Researcher: The target is V-type proton ATPase subunit E: MTDLNNLTSKVLEEKKASLQEEIDQAEQEVADEVATFEEEAAEQFEADKKAALEKIEREKDIQQNSIKIEERNEILSLKQDYIKRILDEAQTKMNETSDDVVKQFAEQTLPQFEGAGQMTLTLGEHSQNALTSDWVDQQAVSGLELTVSDETIANEAGFVLEQKGIEYNFLFSELLEAHRSQYIAEINQKLF

The starting minibinder is: SMTEAEARRLRRELFEARVAFVDTGDDEILLRILQYSIALSEYDFEANGGETPEFPDPQARPR

Modeller: Nothing here is measured; all structures and effects on binding are computed predictions.

Researcher: What does F15V+D27I do, with one change in each binder helix?

Modeller: Computed binding goes down sharply. In the starting design, our template, F15 rests against target Y82 and I187, while D27 hydrogen-bonds to target S98 and touches V101. Valine removes the ring and isoleucine cannot make that bond, but the variant has no reliable pose, and either change could be responsible.

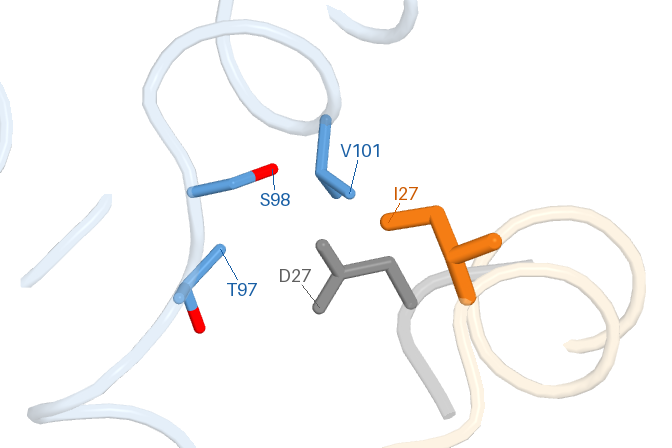
D27I overlaid on the template's pose, with the old side chain gray, the new one orange, and target T97, S98 and V101 blue. In every panel, a dashed line is a polar contact in that particular model; the description keeps to bonds found in a majority of the models.

Researcher: And L31A, in helix 2?

Modeller: It scores far below the template. Binder L31 lies against target Q104 and F105. The variant cannot be placed with confidence; alanine is probably too short to reach them.

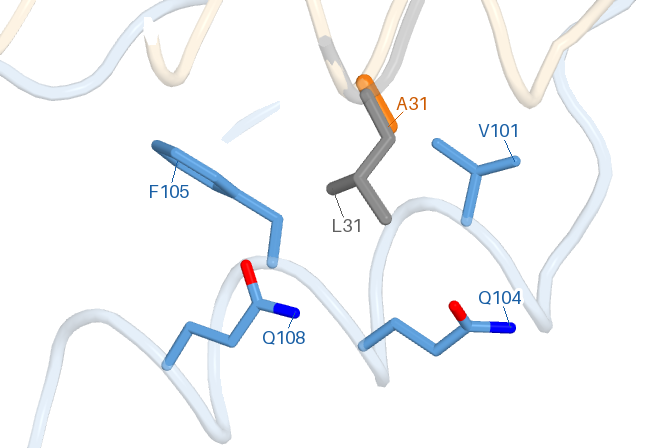
L31A on the template's pose, with target V101, Q104, F105 and Q108.

Researcher: What about a larger residue there, L31W?

Modeller: That also ranks far worse, with an uncertain pose. Tryptophan keeps the hydrophobic character, so its broad, rigid rings may simply not fit where leucine meets target F105.

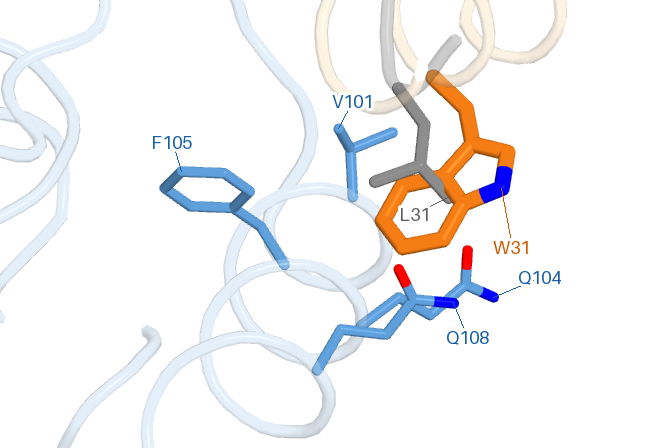
L31W beside target V101, Q104, F105 and Q108.

Researcher: How does F21V fare in helix 1?

Modeller: Predicted binding is greatly reduced. The binder's ring covers target A90, K93 and M94. No dependable pose emerges with valine, which likely leaves much of that patch uncovered.

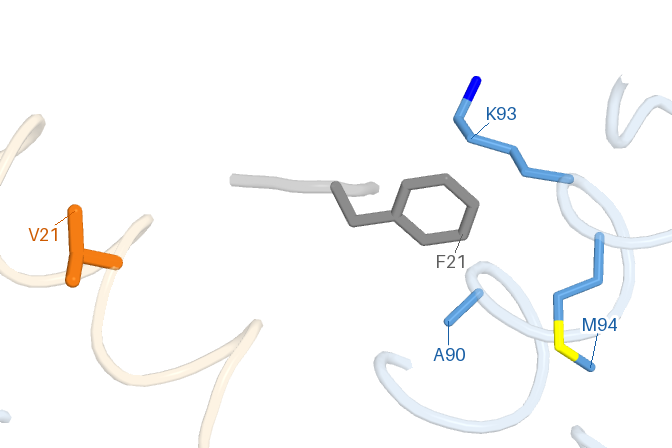
F21V on the template's pose, with target A90, K93 and M94.

Researcher: Back in helix 2, what about L31R?

Modeller: It is expected to hurt badly. Arginine would bring a charge to where leucine meets target F105, though its own contacts are unresolved. Together with alanine and tryptophan, this suggests a site for a medium-sized nonpolar side chain.

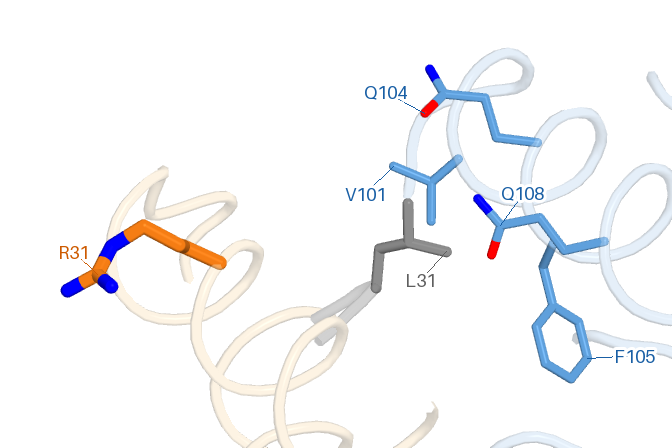
L31R on the template's pose, with target V101, Q104, F105 and Q108.

Researcher: What happens with F21Q?

Modeller: The variant ranks far worse and has no trustworthy placement. Glutamine reaches further than valine, but a polar amide seems a poor substitute for a ring against target A90 and M94.

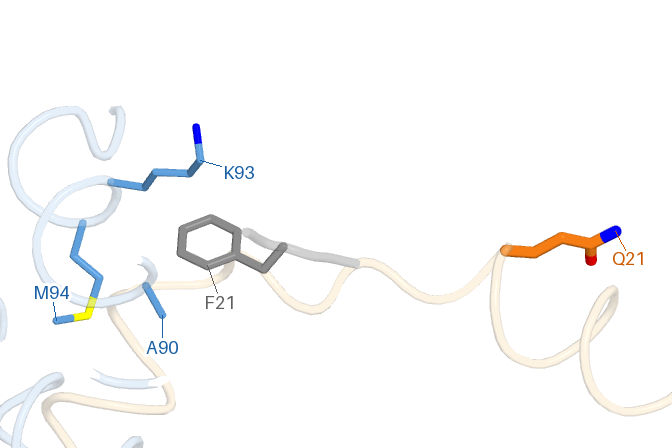
F21Q on the template's pose, with target A90, K93 and M94.

Researcher: And S37V+Q59F, in helix 2 and the binder's tail loop?

Modeller: The pair scores below the template. Binder S37 hydrogen-bonds to the backbone of target L175, while Q59 only grazes target E167, Y168, N169 and L175. Losing the serine hydroxyl could matter, as could the added ring, but the pose is uncertain and the effects cannot be separated.

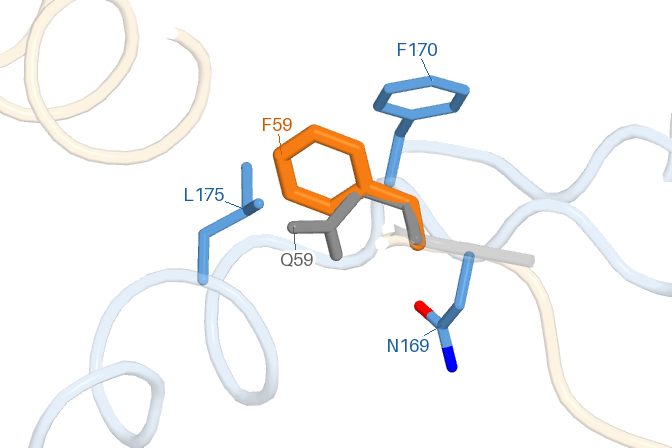
Q59F near target N169, F170 and L175.

Researcher: What does L34T do, midway along helix 2?

Modeller: Computed binding drops steeply. Binder L34 sits in a hydrophobic cluster of target F105, F172 and L175. Threonine is shorter, more polar and less suited to helices, any of which might explain why no clear pose is found.

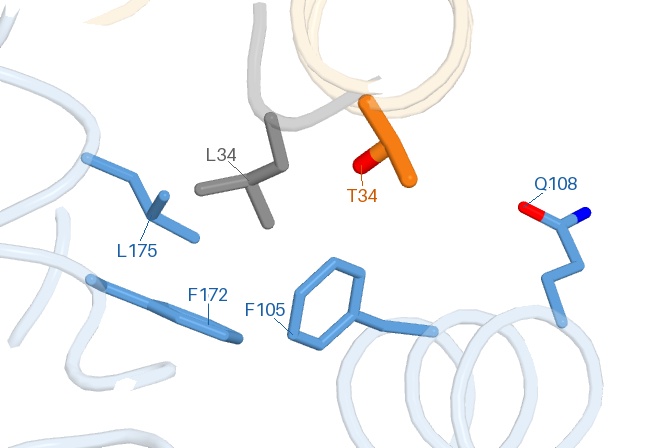
L34T on the template's pose, with target F105, Q108, F172 and L175.

Researcher: How about F15M+F21I, both in helix 1?

Modeller: It ranks worse. The template's rings meet target Y82 and I187, and A90, K93 and M94, respectively. The new contacts are unclear, but both replacements are nonpolar, so shape or size probably matters in at least one position.

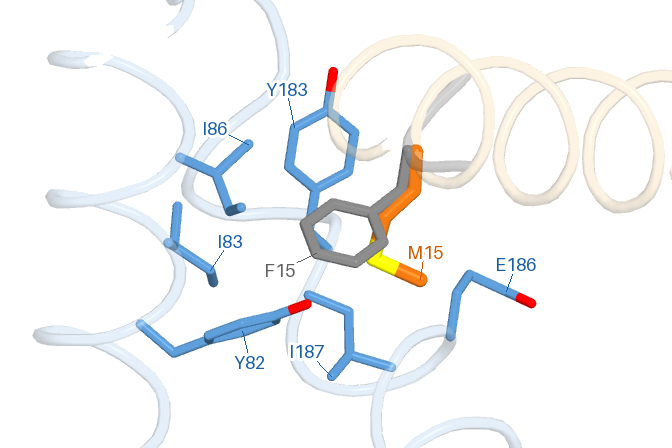
F15M on the template's pose, with target Y82, I86, Y183 and I187.

Researcher: And R11S, earlier in that helix?

Modeller: Predicted binding is essentially unchanged, so the template stays. Arginine hydrogen-bonds to target Q182, whereas serine hardly reaches Q182 or Y183. Binder S41 and D44 also lose hydrogen bonds to target H179 and Q182, respectively. These bonds appear dispensable, perhaps because water can replace them.

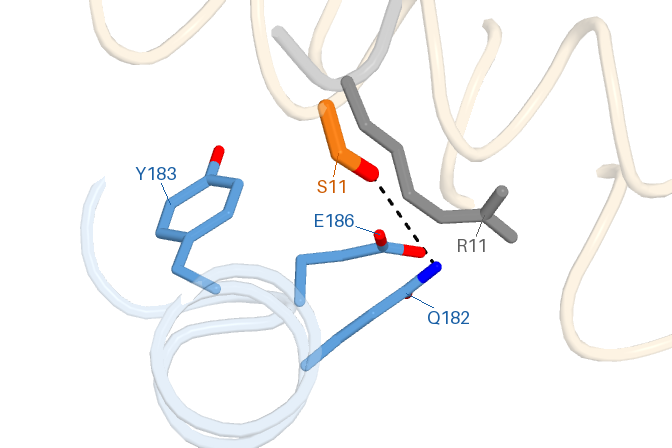
R11S beside target Q182, Y183 and E186.

Researcher: What about V22N, late in helix 1?

Modeller: It scores above the template and takes its place. Valine touches target E89 and A90, with a backbone hydrogen bond to K93. Asparagine lacks that bond but keeps the packing and hydrogen-bonds to the target backbone at I86 and A90. Its amide plausibly fixes the helix more precisely.

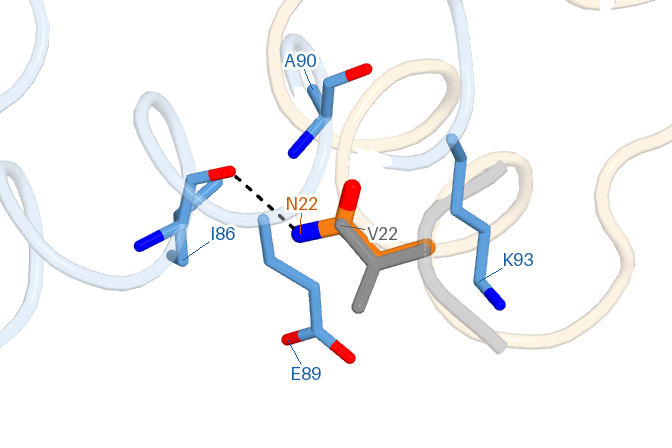
V22N among target I86, E89, A90 and K93.

Researcher: With N22 in place, what does D57S do in the tail loop?

Modeller: Computed binding goes down. Both side chains lie against target Y168. The tail gains contacts with target G165, E167 and Y168, while binder F21 loses target M94. These mixed shifts do not clearly explain the decline.

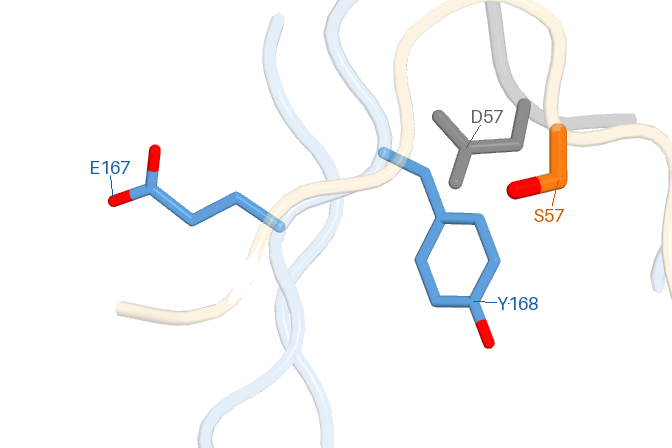
D57S near target E167 and Y168.

Researcher: And R18L+D57S, which adds a helix 1 change?

Modeller: Predicted binding is greatly improved, and both changes enter the template. Binder R18 lies among target L87, L176 and Y183, hydrogen-bonding to Y183 and the L176 backbone. Leucine gives up those bonds and nestles against I86, L176 and Y183. Binder S57 now only brushes target Y168, which Q59 picks up; D27 gains a bond to target T97, while a few packing contacts disappear elsewhere.

Since D57S alone ranks worse, R18L is the likely source of the gain. Burying a charge is costly, and this largely hydrophobic patch probably suits leucine better.

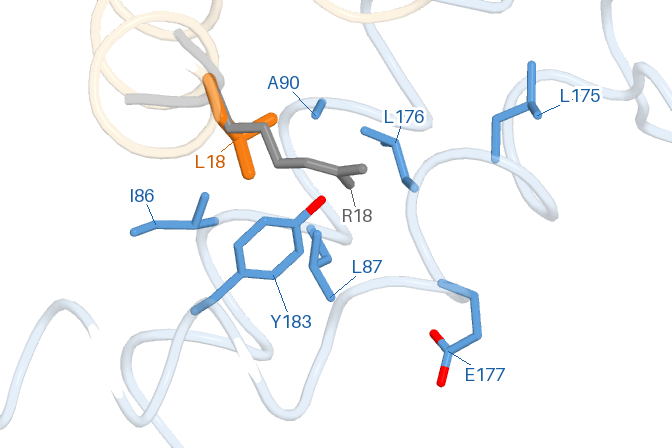
R18L among target I86, L87, L176 and Y183.

Researcher: How does R11Y+I38S compare, changing both helices?

Modeller: It is expected to hurt. Tyrosine keeps contact with target Q182 and adds a hydrogen bond to H179. However, serine loses isoleucine's hold on target F105 and F170, and binder L18 loses target I86. The missing isoleucine is a plausible cause, though no variant isolates it.

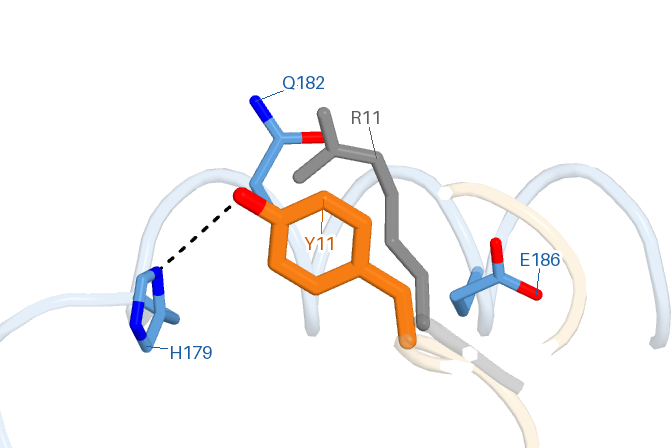
R11Y beside target H179, Q182 and E186.

Researcher: What about R11T alone?

Modeller: It ranks about level and is not kept. Where arginine touches target Q182, threonine also meets Y183 and E186. Binder R12 gains a salt bridge to target E186, but L18 loses target I86 and D27 its bond to target T97. As with serine, position 11 seems tolerant.

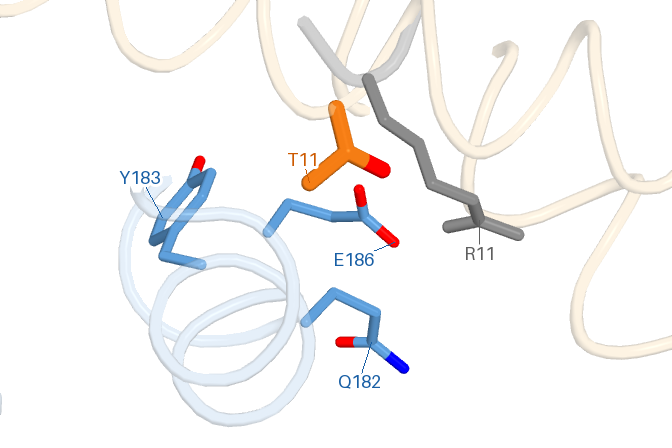
R11T beside target Q182, Y183 and E186.

Researcher: And I33V, in helix 2?

Modeller: Computed binding goes up, and this becomes the template. Isoleucine scarcely meets target L176, yet the smaller valine packs against it. Binder I38 gains target L175, although L18 loses target L176 and S37 loses hydrogen bonds to target L175 and H179. Removing one methyl group may let the helix settle more comfortably.

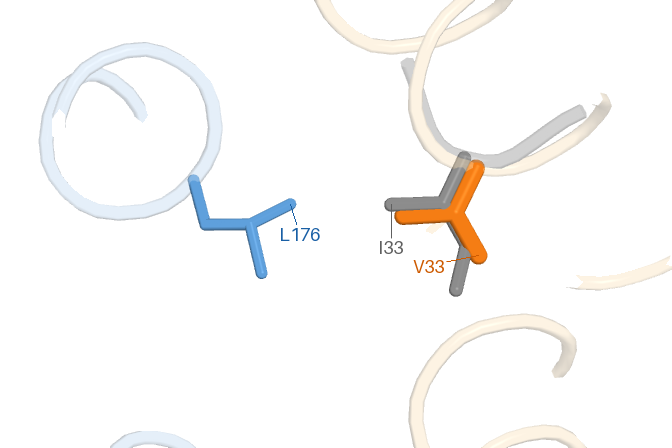
I33V next to target L176.

Researcher: Which design ranks best overall?

Modeller: The one carrying R18L+V22N+I33V+D57S, which scores far above the start: SMTEAEARRLRRELFEALVAFNDTGDDEILLRVLQYSIALSEYDFEANGGETPEFPSPQARPR

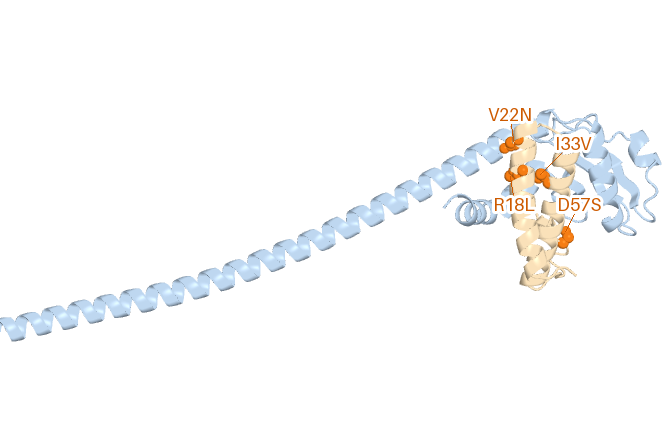
The final complex, with the target pale blue, the binder pale orange and side chains that differ from the start as orange spheres.

Researcher: What does this target want from a binder?

Modeller: The predictions favor two helices presenting well-fitted nonpolar side chains. On helix 1, that means leucine rather than arginine at 18, against target I86 and Y183, and phenylalanine at 21, over target A90, K93 and M94. Binder F15 extends that surface, though it is never changed alone. On helix 2, they favor leucines at 31 and 34 and probably isoleucine at 38, all around target F105, plus a compact valine at 33 against target L176.

Polar residues fit where they have partners: binder N22 with the target backbone, and apparently D27 with target T97 and S98. The binder's tail pairs with the target strand around E167 to N169, though S57 shows no benefit of its own. Position 11 can vary. Avoid small, bulky or charged residues at 31, and small or polar ones at 21 and 34. Extra contacts do not by themselves mean better predicted binding.